# Side-chain replacements in an antibody Fv against a hemerythrin family protein

Target, a hemerythrin family protein from Betaproteobacteria: MSMMEWNDNLVLGHSRIDADHKRLVGLINQLSDAMAGGKGKNVCGHVLDELIAYTRTHFAMEEQLMATHRYARALDHKTEHAKLVEEVLDFKSKYDAGTVTLSVSLLRFLVEWLTHHILESDKDLAQAIPPG

Starting Fv: VH: EVQLVESGGGLVKPGGSLKLSCTASGFTFSDYYMSWVRQTPEKRLEWVAFIRYGGSYGYYPDTVKGRFTISRDNAENTLYLQMSSLKSEDTAIYYCARRKGGRFEYWGLGTTLTVSS VL: DIQMTQSPSSLSASLGGRVTITCKASQDVNSFLAWYQHKPGKGPRLLIHYADQLQPGIPSRFSGSGSGRDYSFSISNLEPEDVATYYCLQTFRGYSFGAGTKLELK

A model of the two together, with the target as the first chain:
Amino acid sequence: MSMMEWNDNLVLGHSRIDADHKRLVGLINQLSDAMAGGKGKNVCGHVLDELIAYTRTHFAMEEQLMATHRYARALDHKTEHAKLVEEVLDFKSKYDAGTVTLSVSLLRFLVEWLTHHILESDKDLAQAIPPG
Amino acid sequence: EVQLVESGGGLVKPGGSLKLSCTASGFTFSDYYMSWVRQTPEKRLEWVAFIRYGGSYGYYPDTVKGRFTISRDNAENTLYLQMSSLKSEDTAIYYCARRKGGRFEYWGLGTTLTVSS
Amino acid sequence: DIQMTQSPSSLSASLGGRVTITCKASQDVNSFLAWYQHKPGKGPRLLIHYADQLQPGIPSRFSGSGSGRDYSFSISNLEPEDVATYYCLQTFRGYSFGAGTKLELK
């Protein structure tokens, strides 16, 4: 069973943003599957690395759109991005050091964060710029 | 320790205006979305507004949109709710709440607004 | 708008007993469902988020479950301090509270 289901409620109508969001949902589910399958620290660590890297690439793309279009809410949006990146990088550092382990609560945090980011912050952005 | 202290409630006539305040301590105020939630005399809880880190824009349900304005002063660790065109339906206890992950984590004790002729 | 139907509106139970409260959403809320305890003169207290995750410091006798549209909250080994009104909240699309359940001891 998927940790996070992609559905039409998450579609914002910007082709690049929507494609990135769908990929992020897929990566969250890949991490969930690796954990449920009892994969070792290295396998789960690689999936987590891929999720973090794609998240940063996606945020950079959104921030470029915000700059190009002089988006009025850019500062709050970029702050939201920076706070998540800081939090996941801190977790990854501790994970690599062996002081924390992956848990269902981390996955649920990511699902909750991403869903609200999409439906609130990214929706505002998508409505303020051309569809792509 | 997270503390949120609301003030500014009172008795107002229909059509009137009132501004609520909430002073925050025990955390870095500018790191969090802040919100107002109210409890009606019928004991129903209703979300009223939230505001993001910088305070440029508030978010509201249709019931208060256009009448209420949420704002924040990060230098003073204070959240505000400016209410106008008040109706009897706005009678409630108004709570300040720290928002994280879509949920209202910590709440104040509330301040009471009564709208009555 | 997502409507939350909370049942029952009130209930009485004995010390040491177990109670269950339900919330049904008008649409799938994807486990974005929280439970709050509210006592007169205080602010609401977050007990459970994401349907089944206890907040730090909340006793394990509180529990939540459910998915989709159907969610449950239970208190086992009831104590006098559990006398309160309990609310569910969906946060998937906007913010909708259930009407509340007043818990009393017999």
């Amino acid at each position: 069973m998927s940790m996070m289901e992609w559905n039409d409620n998450l579609v914002l109508g910007h082709s690049r943003i929507d494609a990135d969001h769908k990929r992020l949902v897929g990566l969250i589910n890949q991490l969930s599957d690796a954990m449920a399958g009892g994969k070792g620290k290295n396998v789960c660590g690689h999936v987590l690395d891929e999720l973090i890297a794609y998240t940063r690439t996606h945020f950079a793309m959104e921030e470029q759109l915000m700059a190009t279009h002089r988006y009025a809410r850019a500062l709050d949006h970029k702050t939201e991005h920076a706070k998540l990146v800081e939090e996941v990088l801190d977790f990854k550092s501790k994970y690599d050091a062996g002081t924390v382990t992956l848990s269902v609560s981390l996955l649920r945090f990511l699902v909750e964060w991403l869903t609200h980011h999409i439906l609130e912050s990214d929706k505002d952005l998508a409505q303020a710029i051309p569809p792509g | 320790e997270v503390q949120l202290v609301e003030s500014g409630g009172g008795l107002v006539k229909p059509g009137g205006s009132l501004k609520l305040s909430c002073t925050a301590s025990g955390f870095t105020f500018s790191d969090y979305y802040m919100s107002w939630v109210r409890q009606t005399p019928e004991k129903r809880l209703e979300w009223v507004a939230f505001i993001r880190y910088g305070g440029s824009y508030g978010y509201y349900p249709d019931t208060v949109k256009g009448r209420f304005t949420i704002s924040r002063d990060n230098a003073e660790n204070t959240l505000y709710l400016q209410m106008s065109s008040l109706k009897s339906e706005d009678t409630a206890i108004y709570y300040c709440a720290r928002r994280k992950g879509g949920r209202f984590e910590y709440w104040g004790l509330g301040t009471t607004l009564t709208v009555s002729s | 708008d997502i409507q939350m139907t909370q049942s029952p509106s009130s209930l009485s139970a004995s010390l040491g007993g177990r109670v269950t409260i339900t919330c049904k959403a008008s649409q799938d809320v994807n486990s974005f469902l929280a439970w709050y305890q509210h006592k007169p003169g205080k602010g609401p207290r977050l007990l459970i988020h994401y349907a089944d995750q206890l907040q730090p410091g909340i006793p394990s006798r509180f529990s939540g479950s459910g998915s989709g549209r159907d969610y449950s909250f239970s208190i086992s080994n009831l104590e006098p301090e559990d006398v309160a009104t309990y609310y569910c909240l969906q946060t998937f699309r906007g913010y909708s509270f259930g009407a509340g359940t007043k818990l009393e001891l017999k």

The site was largely helical and rich in charged target residues, including Glu80, Lys83, Arg108, Glu112 and Glu120. Antibody residues are marked heavy-chain or light-chain, and each chain is numbered sequentially. Every structure and every verdict on binding came from prediction, not measurement. Each variant was built on and compared with the reference, the best design up to that point.

## 1. Heavy-chain Gly102

Heavy-chain Gly102 to Leu, in CDR-H3, underperformed the starting design by a wide margin in silico. The glycine had only grazed target His116, and the variant could not be placed reliably. Room for a side chain may have been lacking.

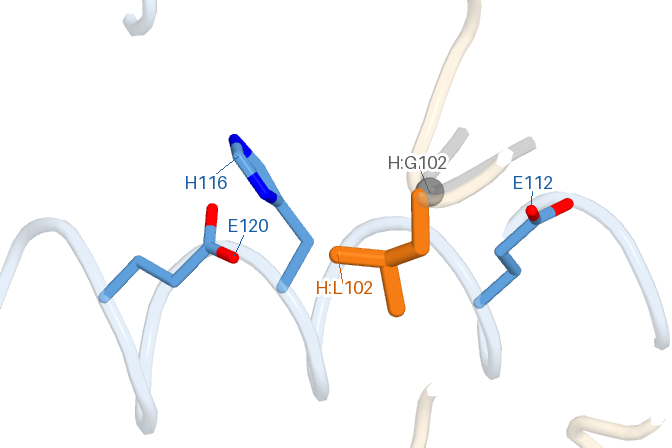
Heavy-chain Gly102 (old residue, gray) to Leu (new, orange), with target Glu112, His116 and Glu120 (blue). In every panel, a dashed line is a polar contact in that particular model; a bond that most other predictions lack is treated as absent in the text.

## 2. Heavy-chain Tyr33

In silico, heavy-chain Tyr33 to His underperformed severely. The CDR-H1 tyrosine had hydrogen-bonded to target Glu80, which the shorter histidine perhaps could not reach. No dependable binding geometry emerged.

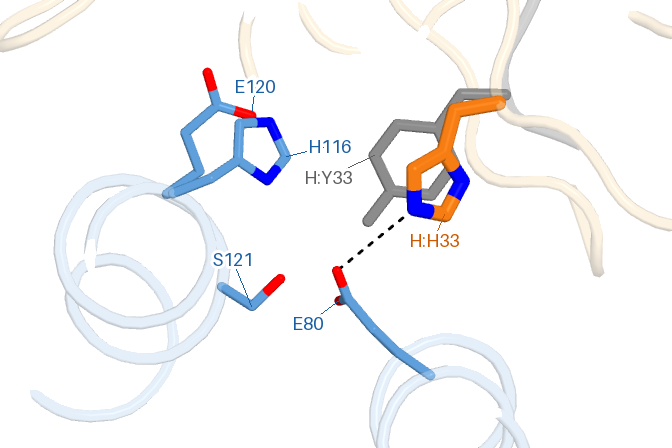
Heavy-chain Tyr33 to His, with target Glu80, His116, Glu120 and Ser121.

## 3. Heavy-chain Phe50

Heavy-chain Phe50 to Trp, in CDR-H2, roughly matched the reference in silico and was not kept. The larger ring packed against target Glu120, which phenylalanine had only brushed, but brought no evident benefit.

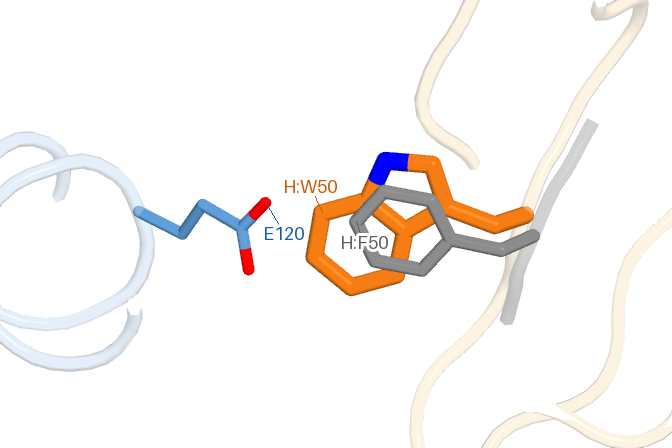
Heavy-chain Phe50 to Trp, with target Glu120.

## 4. Heavy-chain Arg52

With heavy-chain Arg52 to Asp, the design greatly underperformed in silico. Despite lying near target Arg73, this CDR-H2 arginine had packed against target Asp76, hydrogen-bonded to Ser121 and formed a salt bridge with Asp124. Aspartate, plausibly repelled by those acidic neighbors, left the complex uncertain.

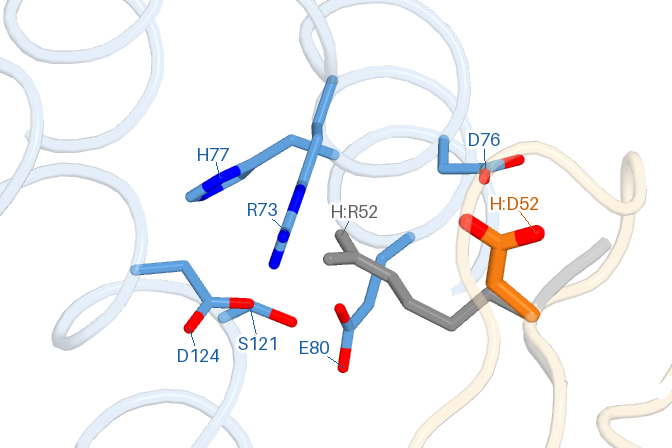
Heavy-chain Arg52 to Asp, overlaid on the earlier pose, with target Arg73, Asp76, Ser121 and Asp124.

## 5. Heavy-chain Phe50

Heavy-chain Phe50 to Asn underperformed in silico. A marginal contact with target Glu120 gave way to no consistent contact, which explained little. Since tryptophan was tolerated, aromatic bulk here may have supported neighboring antibody residues.

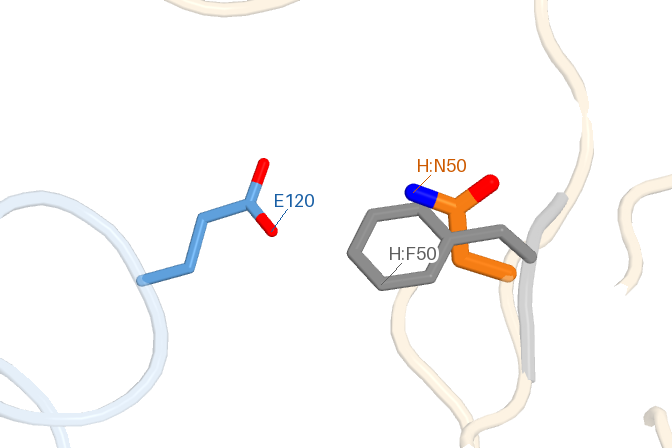
Heavy-chain Phe50 to Asn, with target Glu120.

## 6. Light-chain Tyr50

Light-chain Tyr50 to Trp, in CDR-L2, outperformed the starting design in silico and became the reference. Tyrosine had rested against target Arg108, whereas tryptophan also reached Val111 and Glu112, probably covering more of the helix's nonpolar surface. Light-chain Gln53 switched from packing to hydrogen bonding with target Arg108.

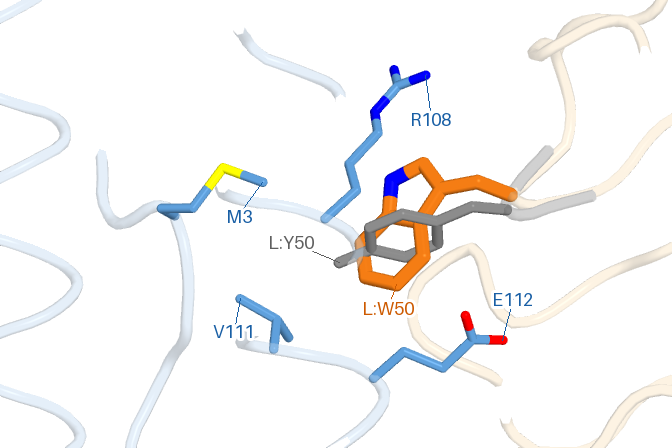
Light-chain Tyr50 to Trp, with target Met3, Arg108, Val111 and Glu112.

## 7. Light-chain Trp50

The replacement of light-chain Trp50 with Glu underperformed sharply in silico. The ring had covered target Arg108, Val111 and Glu112, and without it no trustworthy complex was obtained. Any attraction to that arginine apparently could not offset lost packing and a negative charge near target Glu112.

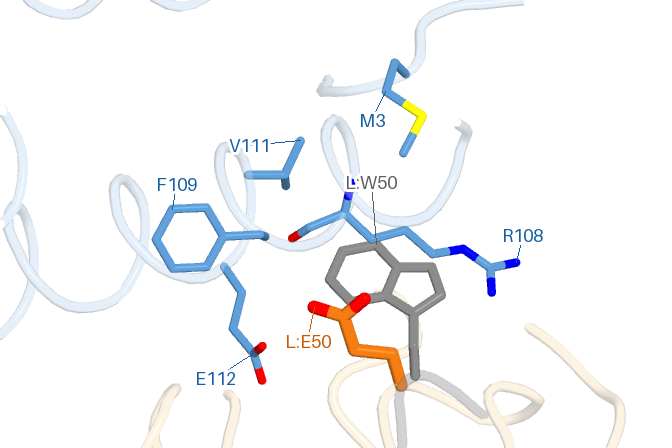
Light-chain Trp50 to Glu, overlaid on the earlier pose, with target Arg108, Val111 and Glu112.

## 8. Light-chain Phe32

Light-chain Phe32 to Ile, in CDR-L1, ran about level with the reference in silico and was set aside. Isoleucine retained packing against target Glu112 and Thr115 but not Val111 or His116, suggesting that a smaller hydrophobic group sufficed.

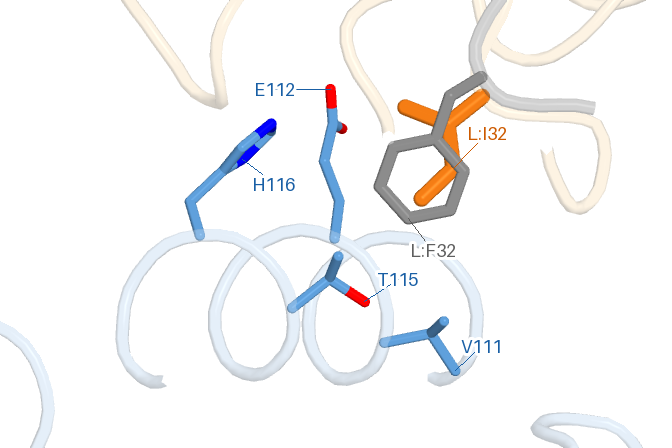
Light-chain Phe32 to Ile, with target Val111, Glu112, Thr115 and His116.

## 9. Heavy-chain Gly102

Heavy-chain Gly102 to Leu, now alongside light-chain Trp50, again underperformed heavily in silico. Leucine packed against target His116 and made a backbone hydrogen bond to Glu112. Heavy-chain Tyr33 and Arg99 also engaged the histidine, but light-chain Phe32 and Thr91 lost contact with it. The rearrangement seemingly cost more than it added.

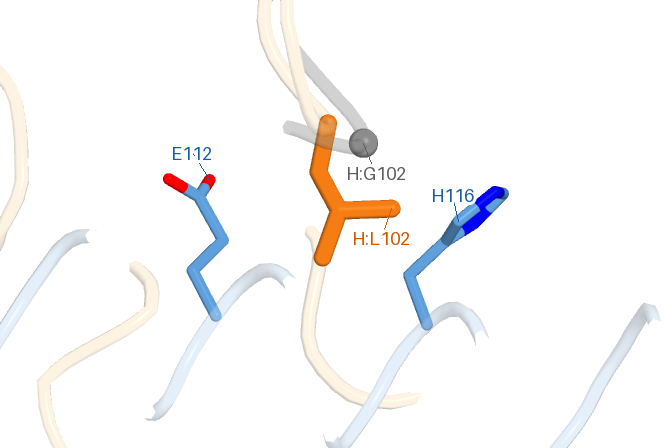
Heavy-chain Gly102 to Leu, with target Glu112 and His116.

## 10. Light-chain Arg93

In CDR-L3, light-chain Arg93 to Leu outperformed the reference in silico and was carried forward. Arginine had only skimmed target Asn9 and Leu119 in the reference, while leucine packed against both. A compact nonpolar side chain probably suited the target leucine better than a flexible, charged one.

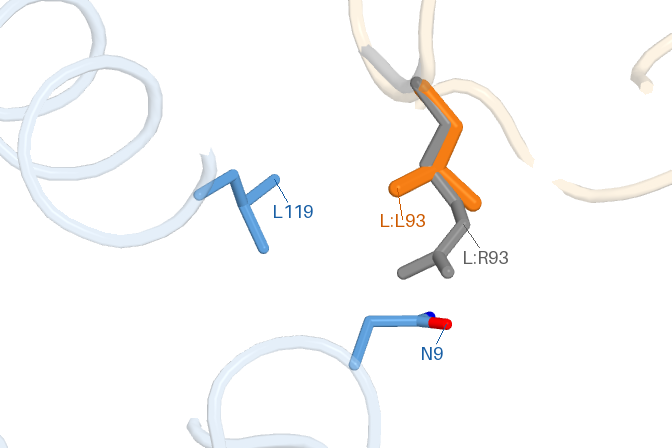
Light-chain Arg93 to Leu, with target Asn9 and Leu119.

## 11. Light-chain Phe32 and Trp50

Together, light-chain Phe32 to Leu and Trp50 to Tyr performed much like the reference in silico, and neither was adopted. Leucine kept contact with target Glu112 and Thr115, and tyrosine with Arg108 and Val111. Both covered less than before, so the contacts did not explain why undoing an earlier gain carried no clear cost.

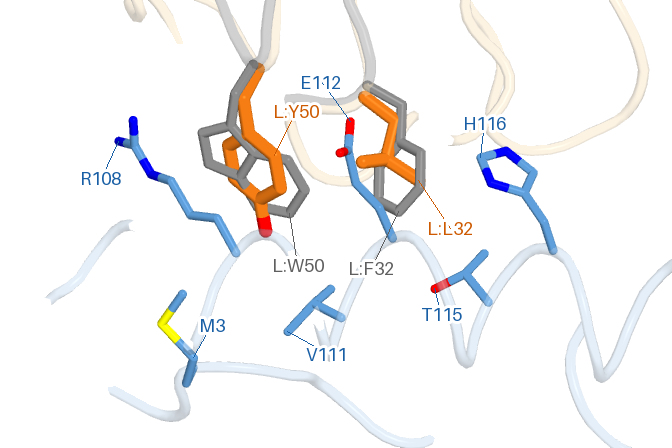
Light-chain Phe32 to Leu and Trp50 to Tyr, with target Arg108, Val111, Glu112 and Thr115.

## 12. Heavy-chain Gly102

With light-chain Leu93 also present, heavy-chain Gly102 to Leu underperformed in silico. Leucine engaged target Glu112 and His116, yet the histidine again lost its packing with light-chain Phe32 and its hydrogen bond to the light-chain Thr91 backbone, consistent with crowding.

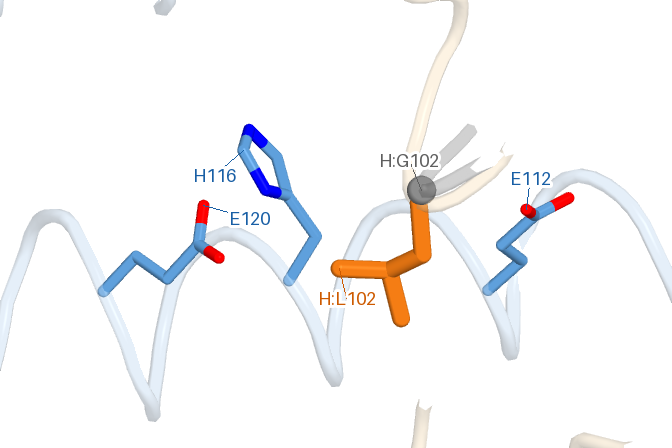
Heavy-chain Gly102 to Leu, with target Glu112, His116 and Glu120.

## 13. Heavy-chain Ser56 and Gly101

A variant combining heavy-chain Ser56 to Asp and Gly101 to Leu outperformed the reference in silico and took its place. Serine had lightly touched target Asp76, and the new aspartate made no lasting contact. Where glycine had hardly met the target, leucine packed against its Phe109, Glu112 and Trp113. Heavy-chain Arg52, Gly55 and Tyr59 also gained contacts. Covering the aromatic patch was a plausible cause, but neither replacement was tested alone.

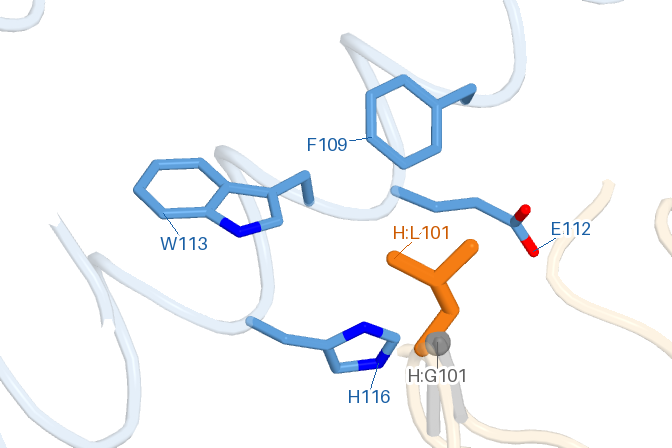
Heavy-chain Gly101 to Leu, with target Phe109, Glu112, Trp113 and His116.

## 14. Light-chain Thr91

Light-chain Thr91 to Arg underperformed in silico. Arginine preserved the backbone hydrogen bond to target His116 and added a salt bridge with Glu112, while light-chain Trp50 lost contact with target Met3. The glutamate already paired with heavy-chain Arg103, so a second bulky cation may have been hard to accommodate.

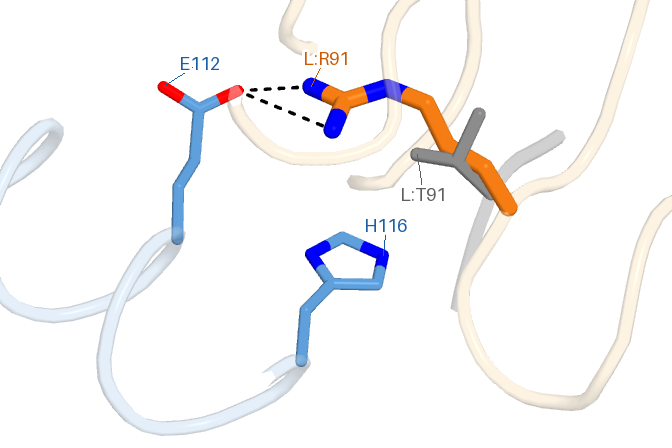
Light-chain Thr91 to Arg, with target Glu112 and His116.

## 15. Heavy-chain Arg103

Changing heavy-chain Arg103 to Ser made the design underperform drastically in silico. This CDR-H3 arginine had formed a salt bridge with target Glu112. Short, neutral serine yielded no credible placement, suggesting that the charge pair was an anchor.

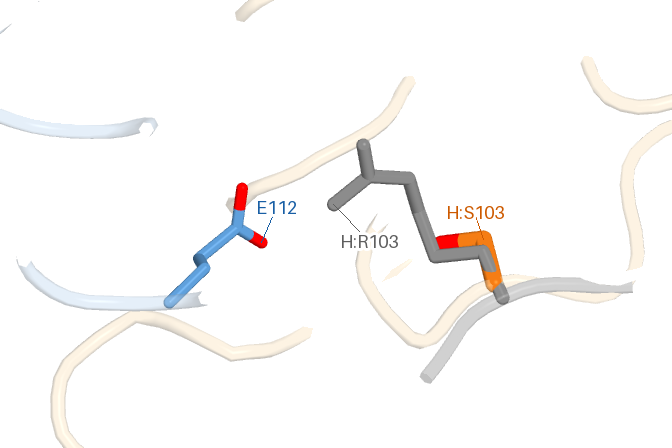
Heavy-chain Arg103 to Ser, overlaid on the earlier pose, with target Glu112.

## 16. Light-chain Phe92

In silico, light-chain Phe92 to Gln underperformed the reference. The ring had lain against target Thr115, whereas glutamine made only glancing contact with Thr115 and Leu119, probably sacrificing useful nonpolar packing.

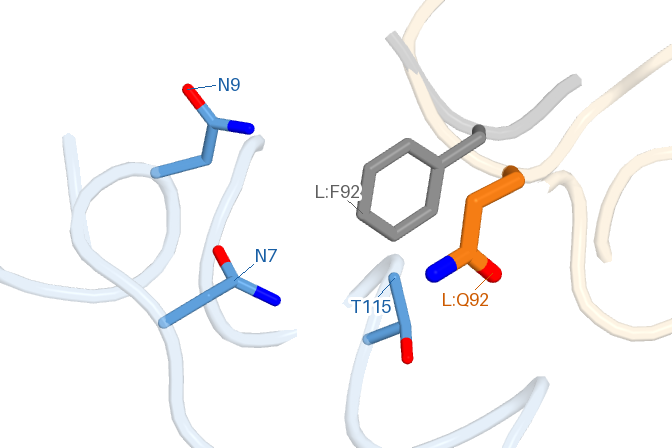
Light-chain Phe92 to Gln, with target Asn7, Asn9 and Thr115.

## Final design and target preferences

The best design, variant 13, carried light-chain Trp50 and Leu93 with heavy-chain Asp56 and Leu101. It far outperformed the starting Fv in silico, and its interface was predicted with confidence.

Final Fv: VH: EVQLVESGGGLVKPGGSLKLSCTASGFTFSDYYMSWVRQTPEKRLEWVAFIRYGGDYGYYPDTVKGRFTISRDNAENTLYLQMSSLKSEDTAIYYCARRKLGRFEYWGLGTTLTVSS VL: DIQMTQSPSSLSASLGGRVTITCKASQDVNSFLAWYQHKPGKGPRLLIHWADQLQPGIPSRFSGSGSGRDYSFSISNLEPEDVATYYCLQTFLGYSFGAGTKLELK

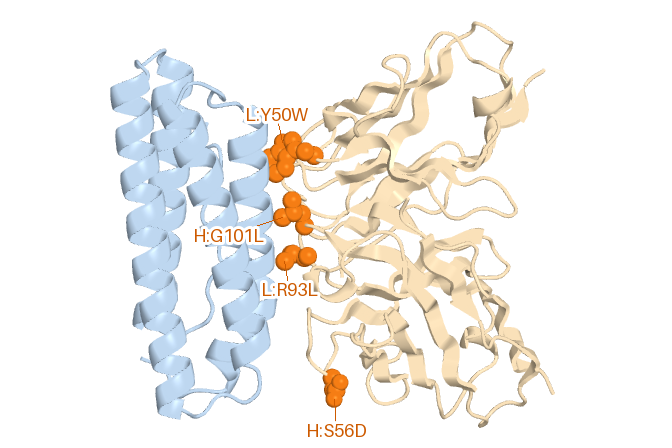
The final complex, with the target pale blue, the antibody pale orange and side chains that differ from the start as orange spheres.

The predictions favored keeping polar partners for the target's acidic surface: heavy-chain Arg103 for target Glu112, heavy-chain Tyr33 for target Glu80, and heavy-chain Arg52 beside target Asp76 and Ser121. Salt bridges from heavy-chain Asp31 and Arg99 and light-chain Asp52 persisted but went untested.

Around these, they favored hydrophobic packing: an aromatic ring at light-chain 50 (tryptophan when compared alone), phenylalanine at light-chain 92 and leucine at light-chain 93. Heavy-chain Leu101, against target Phe109 and Trp113, was supported only jointly with heavy-chain Asp56. Light-chain 32 tolerated smaller hydrophobic residues, and heavy-chain 50 accepted phenylalanine or tryptophan.

They disfavored acidic residues at heavy-chain 52 and light-chain 50, amides in place of the rings at heavy-chain 50 and light-chain 92, and added bulk near target His116 at heavy-chain 102 or light-chain 91, even when it created new contacts.